# Fitting an antibody to a DUF2508 protein

An arginine stands out on a helical stretch of our target, a DUF2508 family protein from Bacillota. With leucines close by, it offers a binder both a greasy stem to lean on and a positive tip to pair with.

The target sequence: MQLFDLFSRKQEGQDNEMAQLLRALRQAQKDYDVAASCFREATEADRVDEAIFLMEAARKKYSYYLRKLREYTAQNDQSMCQ

The starting antibody Fv: VH: QVQLQESGPGLVKPSETLSLTCTVSGFPVSKGSWHWVRQAPGKGLEWLGVILPRRITLYNTPFTSRLTISVDTSKNQFSLKLSSVTAADTAVYYCARGYKWALSHWGQGTLVTVSS VL: EIVLTQSPDFQSVTPKEKVTITCRASQSIDTDLHWYQQKPDQSPKLLIKHASTLHSGIPSRFSGSGSGTDFTLTINSLEAEDAATYYCQQTFILPFTFGQGTKLEIK

Folding the sequences together gives this model.
Amino acid sequence: MQLFDLFSRKQEGQDNEMAQLLRALRQAQKDYDVAASCFREATEADRVDEAIFLMEAARKKYSYYLRKLREYTAQNDQSMCQ
Amino acid sequence: QVQLQESGPGLVKPSETLSLTCTVSGFPVSKGSWHWVRQAPGKGLEWLGVILPRRITLYNTPFTSRLTISVDTSKNQFSLKLSSVTAADTAVYYCARGYKWALSHWGQGTLVTVSS
Amino acid sequence: EIVLTQSPDFQSVTPKEKVTITCRASQSIDTDLHWYQQKPDQSPKLLIKHASTLHSGIPSRFSGSGSGTDFTLTINSLEAEDAATYYCQQTFILPFTFGQGTKLEIK
């Protein structure tokens, strides 16, 4: 999964909630890539099971932070209407 | 009401940069999420990327090295630049407003042909 | 990347009949799926968001259902103006992807 390539080559802005969410998305992608590498290299059942767990955890973290980013952008969009 | 209008050259030479602008009315460009989507003739839709508030951009994987999306708050516009184009980049280009990732408003589209 | 596969690719249908279009995701996308209508020579228009929520201004004959990997767009009583190509789109993970489209024609 090449989610790291999906992020902007350029990040602008101050330390804020959106920047933290983008950092967390990037970290979740890295965690997935590491776990996937461990899965490909594992020769023992317990290590395979651990790698699968870590991949699923990273996938869930990714979807959580992407959903948070969605909600954050919706809040900023709505602020003009209140 | 939110309205979007694409503008830019309809013809671009191979290896050059495709440059399009989307003019937004009825909503401040600084507050929204703005997407580019394209459709090659006779083909389906392809998501290119988005620019979020605070100028944070997310690009589709094959475009990360060639695509730049930017915003101009003074003109209430956002723009697409796609470098090193080939005939494969010939398409109708749409700008769109995202809300909770759904594309709620679309421009009418502009055809860009890449040809000598 | 999540692949969305629509069925059928093409369907010729009679007005007033019920039409069902399916979209299958290559992995679970929860309910982060949207449906668009594109009439000939027009831009796409949002119909259904988040699998089942009707977008503002869209006629109630349109509905959406599903979660996980299997999703359905339903047109309960087809109108002549519904002749169009329909696309599903997932926004569960990046990159956002579209299905290949389903073309409806009216007989």

That arginine is Arg70. Target residues carry no prefix, while H: and L: mark the binder's heavy and light chains, each numbered sequentially. All structures and binding effects here come from computation, and none has been measured. Each trial is compared with the reference, the best design so far, which at first is the starting Fv.

## The light-chain loops and CDR-H2

Does pairing L:isoleucine 29 to valine with L:phenylalanine 92 to tyrosine reduce affinity? L:Ile29 has no lasting target contact, and L:Phe92 rests on Ser63. No, predicted affinity seems steady, so the reference stands. The valine also stays clear of the target, and the tyrosine still meets Ser63, suggesting there is room for its hydroxyl.

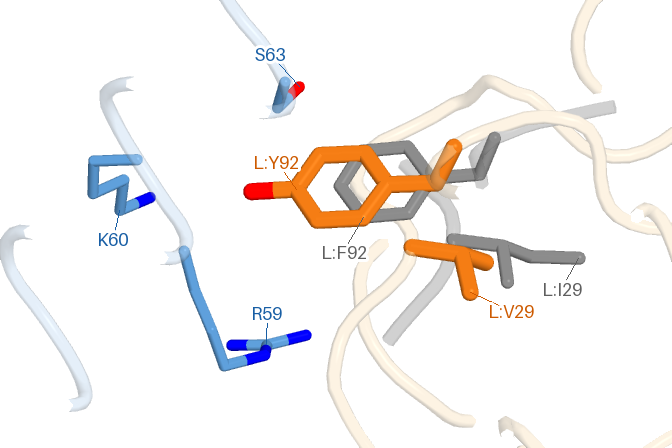
L:phenylalanine 92 to tyrosine and L:isoleucine 29 to valine, with old side chains gray, new ones orange, and target Arg59, Lys60 and Ser63 blue. In every panel, a dashed line is a polar contact in that particular model; the text follows the consensus of the predictions, so the two can differ.

Is binding preserved with H:leucine 52 to tyrosine and H:arginine 54 to glutamate? H:Leu52 lies against Leu69 and Thr73, while H:Arg54 grazes Glu12 and Tyr72. No, predicted binding is sharply reduced. No reliable pose emerges, so the cause is uncertain: the ring may crowd the helix, or the reversed charge may repel nearby target acids.

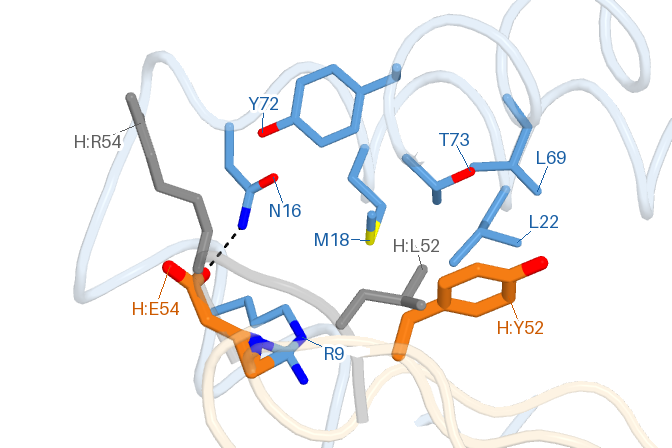
H:leucine 52 to tyrosine and H:arginine 54 to glutamate, with target Met18, Leu69, Tyr72 and Thr73.

Is L:aspartate 32 to glutamate plus L:leucine 94 to tryptophan an upgrade? L:Asp32 forms a salt bridge with Arg70, and L:Leu94 nestles against Leu6 and Leu66. No, it is a large predicted downgrade. The variant cannot be placed with confidence. Both side chains grow, and tryptophan in particular may be too bulky for a space that suits leucine.

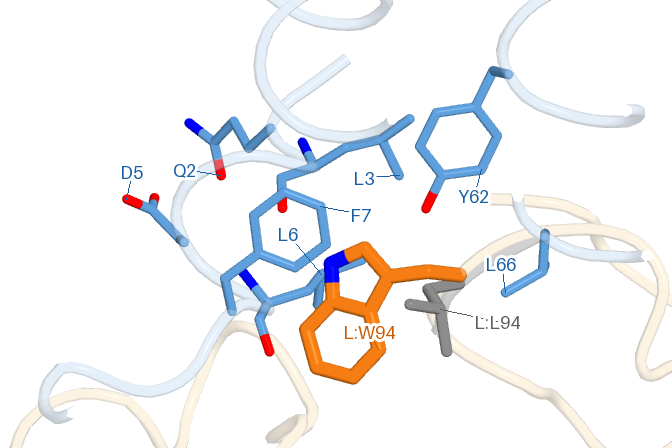
L:leucine 94 to tryptophan, overlaid on the earlier design's pose, with target Leu6, Phe7, Tyr62 and Leu66.

Is binding better after H:arginine 55 to glycine and H:isoleucine 56 to valine, or not? H:Arg55 has no regular partner, while H:Ile56 touches Met18 and Leu22. Not better: the prediction is about unchanged, and neither mutation is kept. Valine reaches the same hydrophobic pair, so isoleucine's extra carbon looks dispensable. Nearby, H:Arg54 gains a hydrogen bond to Tyr72.

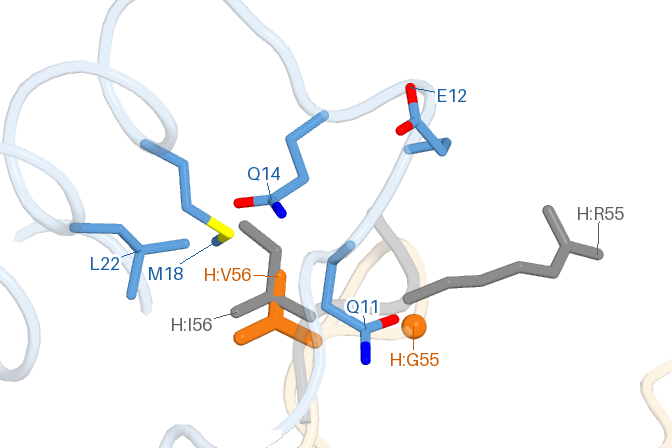
H:isoleucine 56 to valine and H:arginine 55 to glycine, with target Gln11, Glu12, Met18 and Leu22.

Should L:glutamine 27 to phenylalanine with L:phenylalanine 92 to tyrosine count as a gain-of-binding variant? L:Gln27 lies along Arg59 and hydrogen-bonds to it, and L:Phe92 contacts Ser63. Yes, it gains predicted binding, and both mutations enter the reference. L:Phe27 trades the hydrogen bond for ring contact with Arg59, while L:Tyr92 stays on Ser63. Aromatic rings often pair well with arginine, but neither mutation is tested alone.

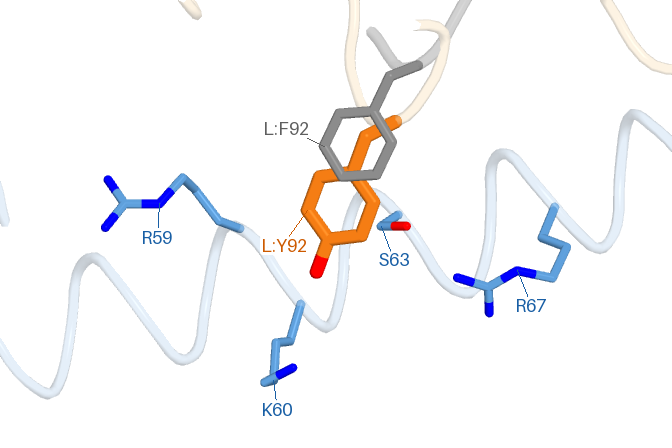
L:phenylalanine 92 to tyrosine, with target Arg59, Lys60, Ser63 and Arg67.

## The CDR3 loops around Leu66 and Arg70

Does the binder gain or lose affinity with H:lysine 100 to phenylalanine and L:phenylalanine 27 to glutamine? H:Lys100 leans on Arg70 and Ala74, and L:Phe27 on Arg59. It loses predicted affinity. H:Phe100 keeps the same partners, L:Gln27 and the L:Ser28 backbone regain hydrogen bonds to Arg59, and L:Asp30 pairs with Lys60. These contacts do not explain the decline.

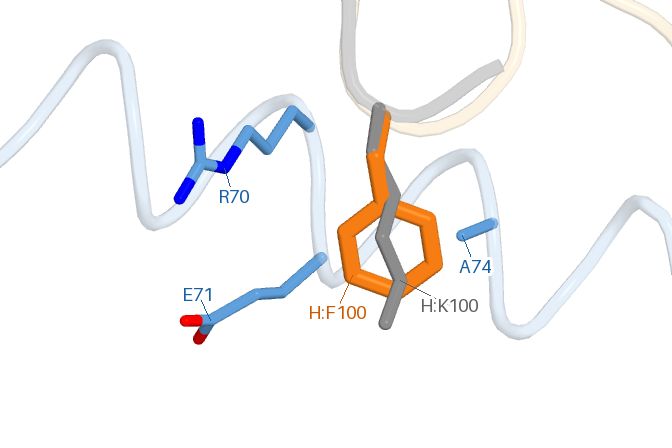
H:lysine 100 to phenylalanine, with target Arg70, Glu71 and Ala74.

Does combining L:aspartate 32 to glutamate, L:tyrosine 92 to phenylalanine and L:leucine 94 to valine reduce affinity? In the reference, L:Asp32 bridges to Arg67 and Arg70, L:Tyr92 meets Ser63, and L:Leu94 touches Tyr62 and Leu66. Yes, computed affinity decreases.

The new side chains keep those partners except Arg67, but the pose shifts. L:Asp30 also loses its salt bridge to Arg67, and H:Trp101 its hydrogen bond to the Leu66 backbone. Even conservative swaps, taken together, can apparently unsettle other contacts.

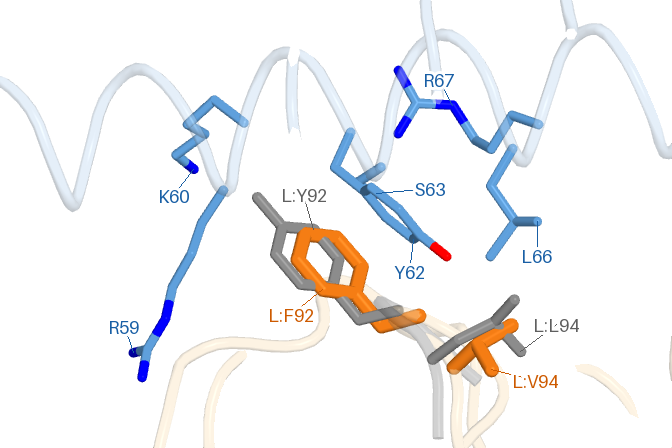
L:tyrosine 92 to phenylalanine and L:leucine 94 to valine, with target Tyr62, Ser63, Leu66 and Arg67.

Is binding preserved with H:arginine 97 to methionine and L:leucine 94 to tyrosine? H:Arg97 makes a salt bridge with Asp77, and L:Leu94 sits against Tyr62 and Leu66. No, modelled binding falls steeply, leaving no trustworthy pose. Methionine cannot replace the charge pair, and a ring at L:94 may again be too large. Either could be responsible.

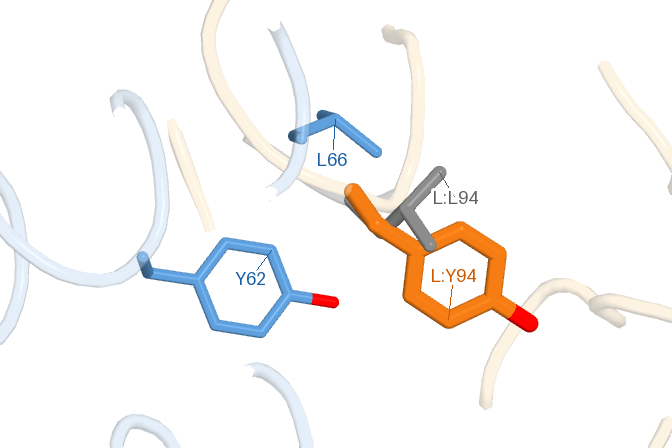
L:leucine 94 to tyrosine, overlaid on the earlier design's pose, with target Tyr62 and Leu66.

Is H:lysine 31 to arginine plus H:tryptophan 101 to glutamate an upgrade? H:Lys31 only brushes Asn76 and Asp77, whereas H:Trp101 covers Leu66, Leu69 and Arg70 and hydrogen-bonds to the Leu66 backbone. No, the prediction is a severe downgrade, with no dependable binding geometry. Losing tryptophan is the likelier cause, since glutamate would put a charge where a broad ring shields the leucines.

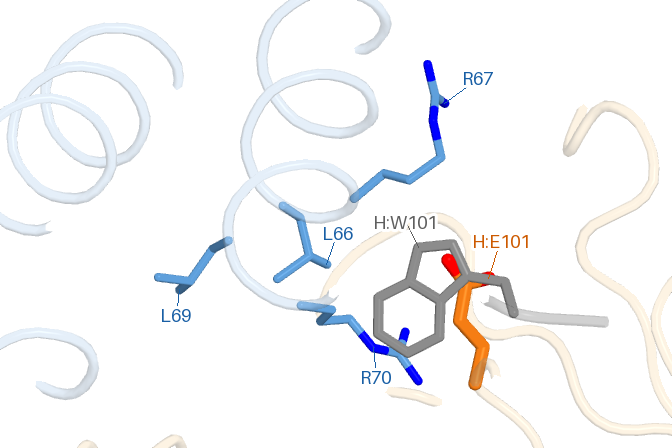
H:tryptophan 101 to glutamate, with target Leu66, Arg67, Leu69 and Arg70.

Is binding better after H:lysine 100 to leucine and L:isoleucine 93 to methionine, or not? The lysine contacts Arg70 and Ala74, and the isoleucine Tyr62 and Ser63. It is predicted to be much the same, so the reference stays. Leucine retains both partners, hinting that a carbon chain suffices there, while methionine keeps only Tyr62. H:Pro53 picks up Asn76, and H:Trp101 loses its hydrogen bond.

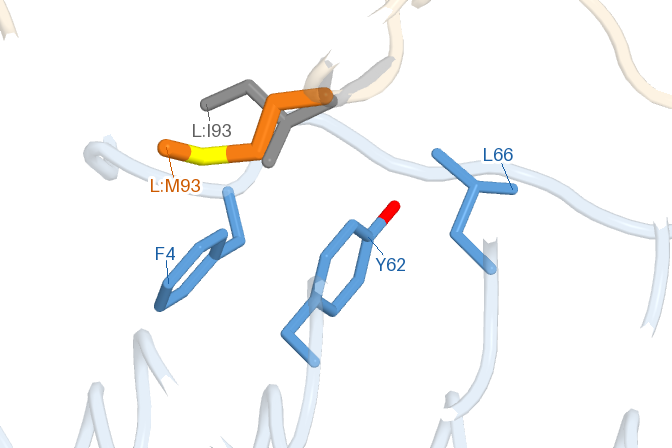
L:isoleucine 93 to methionine, with the old binder overlaid on the new pose beside target Phe4, Tyr62 and Leu66.

Is affinity gained or lost with H:lysine 100 to aspartate and H:histidine 105 to tryptophan? H:Lys100 rests on Arg70 and Ala74, while H:His105 hardly reaches Met80. Affinity is lost in the prediction. H:Asp100 touches Arg70 but not Ala74, H:Trp105 finds no stable partner, and L:Asp32 loses its bridge to Arg67. An acid beside Arg70 sounds attractive, but aspartate may be too short and polar, and the target's Glu71 is close by.

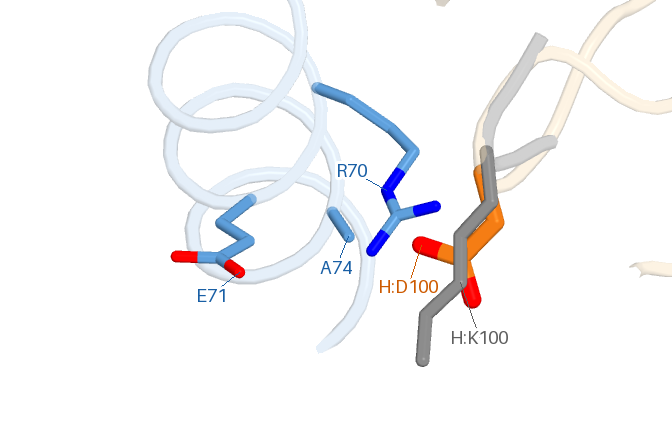
H:lysine 100 to aspartate, with target Arg70, Glu71 and Ala74.

Do H:leucine 58 to aspartate, H:tyrosine 99 to phenylalanine and L:leucine 94 to phenylalanine together reduce affinity? H:Leu58 skims Leu69, H:Tyr99 lies on Ala74 and Asp77, and L:Leu94 meets Tyr62 and Leu66. Yes, expected affinity drops greatly, and the complex has no convincing arrangement. Tryptophan, tyrosine and phenylalanine at L:94 all accompany large losses, which suggests crowding, although each comes with other mutations.

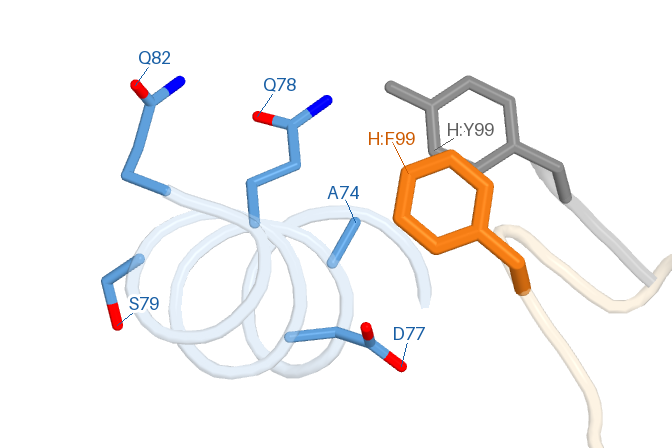
H:tyrosine 99 to phenylalanine, with target Ala74, Asp77 and Gln78.

## The flanks of the interface

Is binding preserved with H:isoleucine 56 to valine and H:tyrosine 59 to arginine? H:Ile56 contacts Met18 and Leu22, and H:Tyr59 has no persistent target contact. Predicted binding is preserved and improved, and both mutations join the reference. Valine keeps the same partners, while H:Arg59 just reaches Phe4 and Asp5. The earlier valine variant is neutral, so attraction between the arginine and Asp5 is a plausible explanation, though the contact is faint.

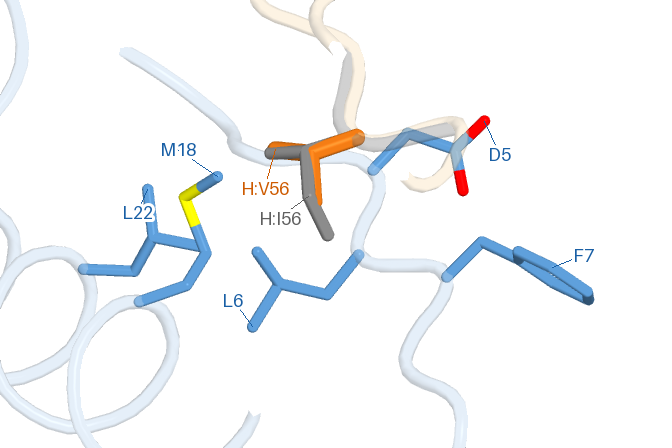
H:isoleucine 56 to valine, with the old binder overlaid on the new pose beside target Phe7, Met18 and Leu22.

Is H:phenylalanine 27 to tyrosine plus H:arginine 59 to lysine an upgrade? H:Phe27 rests against Asp77, and H:Arg59 lightly touches Phe4 and Asp5. No, it is more of a predicted sidegrade, and is not kept. H:Tyr27 contacts Asp77 and Gln78, hydrogen-bonding to the former and to the latter's backbone, while H:Lys59 grazes Asp5. The new bonds may merely replace bonds to water.

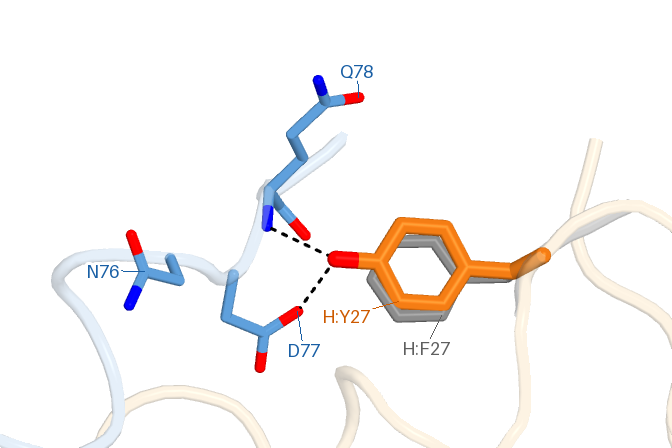
H:phenylalanine 27 to tyrosine, with the old binder overlaid on the new pose beside target Asn76, Asp77 and Gln78.

Should H:serine 33 to glutamate, H:leucine 103 to methionine and L:phenylalanine 27 to glutamine count as a gain-of-binding combination? H:Ser33 brushes Thr73, H:Leu103 has no consistent target contact, and L:Phe27 lies on Arg59. Yes, it gains computed binding, and all three mutations are carried forward.

H:Glu33 makes glancing contact with Arg70, H:Met103 stays off the target, and L:Gln27 recovers its hydrogen bond to Arg59. The pose shifts: H:Arg54 now leans on Tyr72 and hydrogen-bonds to it, H:Val56 exchanges Leu22 for Thr73, H:Phe27 leaves Asp77, and H:Leu52 leaves Leu69. Charge attraction to Arg70 or the new seating may help, but no single mutation can take the credit.

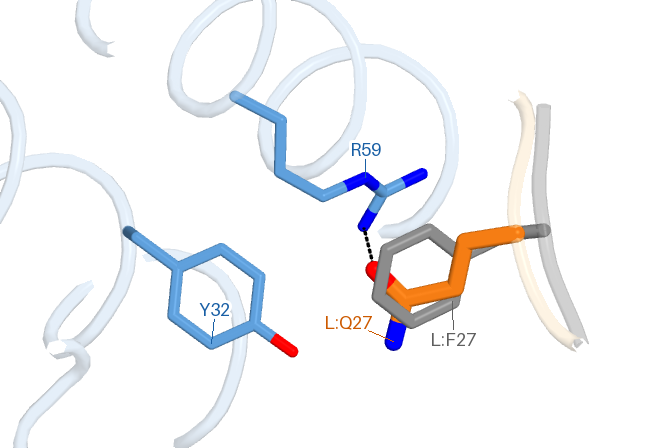
L:phenylalanine 27 to glutamine, with the old binder overlaid on the new pose beside target Tyr32 and Arg59.

Does the binder gain or lose affinity with H:arginine 55 to asparagine and L:isoleucine 93 to serine? H:Arg55 lacks a steady partner, while L:Ile93 presses against Arg59 and Tyr62. It is predicted to lose affinity, so the reference holds.

H:Asn55 reaches Gln11, and L:Ser93 keeps only Tyr62. The binder moves, returning H:Phe27 to Asp77 and H:Leu52 to Leu69. H:Arg54 gives up Tyr72 for the Gly13 backbone, and H:Val56 leaves Thr73. Serine's smaller nonpolar surface may contribute to the loss, as may this rearrangement.

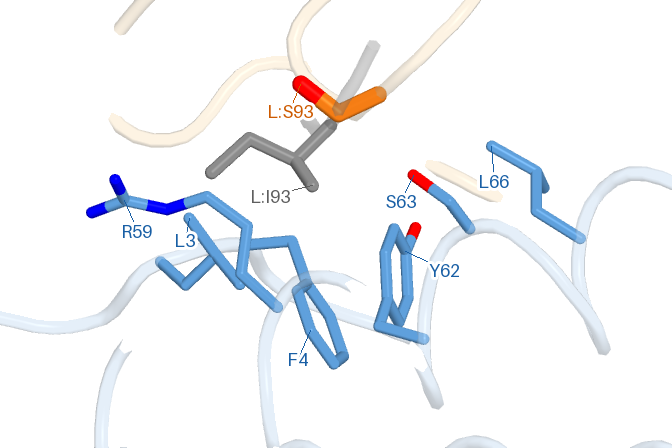
L:isoleucine 93 to serine, with target Phe4, Arg59, Tyr62 and Leu66.

## The whole interface

The best design overall is this one: VH: QVQLQESGPGLVKPSETLSLTCTVSGFPVSKGEWHWVRQAPGKGLEWLGVILPRRVTLRNTPFTSRLTISVDTSKNQFSLKLSSVTAADTAVYYCARGYKWAMSHWGQGTLVTVSS VL: EIVLTQSPDFQSVTPKEKVTITCRASQSIDTDLHWYQQKPDQSPKLLIKHASTLHSGIPSRFSGSGSGTDFTLTINSLEAEDAATYYCQQTYILPFTFGQGTKLEIK

It carries H:serine 33 to glutamate, H:isoleucine 56 to valine, H:tyrosine 59 to arginine, H:leucine 103 to methionine and L:phenylalanine 92 to tyrosine. Its predicted binding is far better than that of the starting Fv, with moderate confidence in the modelled interface.

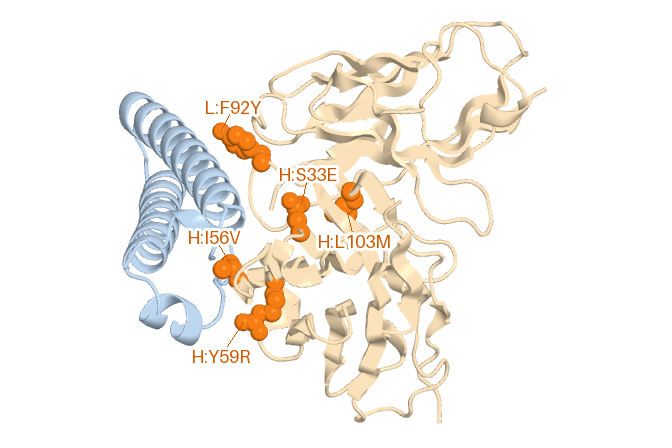
The final complex, with the target pale blue, the binder pale orange, and side chains that differ from the start as orange spheres.

What does this target want? The predictions favor a hydrophobic center on Leu66, made of the broad ring of H:Trp101, L:Phe96 and a medium-sized aliphatic residue, L:Leu94, which also reaches Phe4. Arg70 is covered by H:Trp101 and H:Lys100, where leucine also seems tolerated.

On one flank, they favor L:Tyr92 against Arg59, Lys60 and Ser63, a sizeable nonpolar side chain at L:93 against Tyr62, and the acid L:Asp30 opposite Lys60. Either glutamine or phenylalanine at L:27 can meet Arg59. On the other flank, compact nonpolar residues at H:52, H:53 and H:56 gather around Thr73, while H:Arg54 pairs with Asp15 and hydrogen-bonds to Tyr72.

Because the mutations come in groups, the warnings are inferences. The predictions argue against aromatic rings at L:94, serine at L:93, and acids at H:100 or H:101. They also suggest caution about lengthening L:Asp32, enlarging H:Leu52, or removing the positive charge at H:54 or H:97.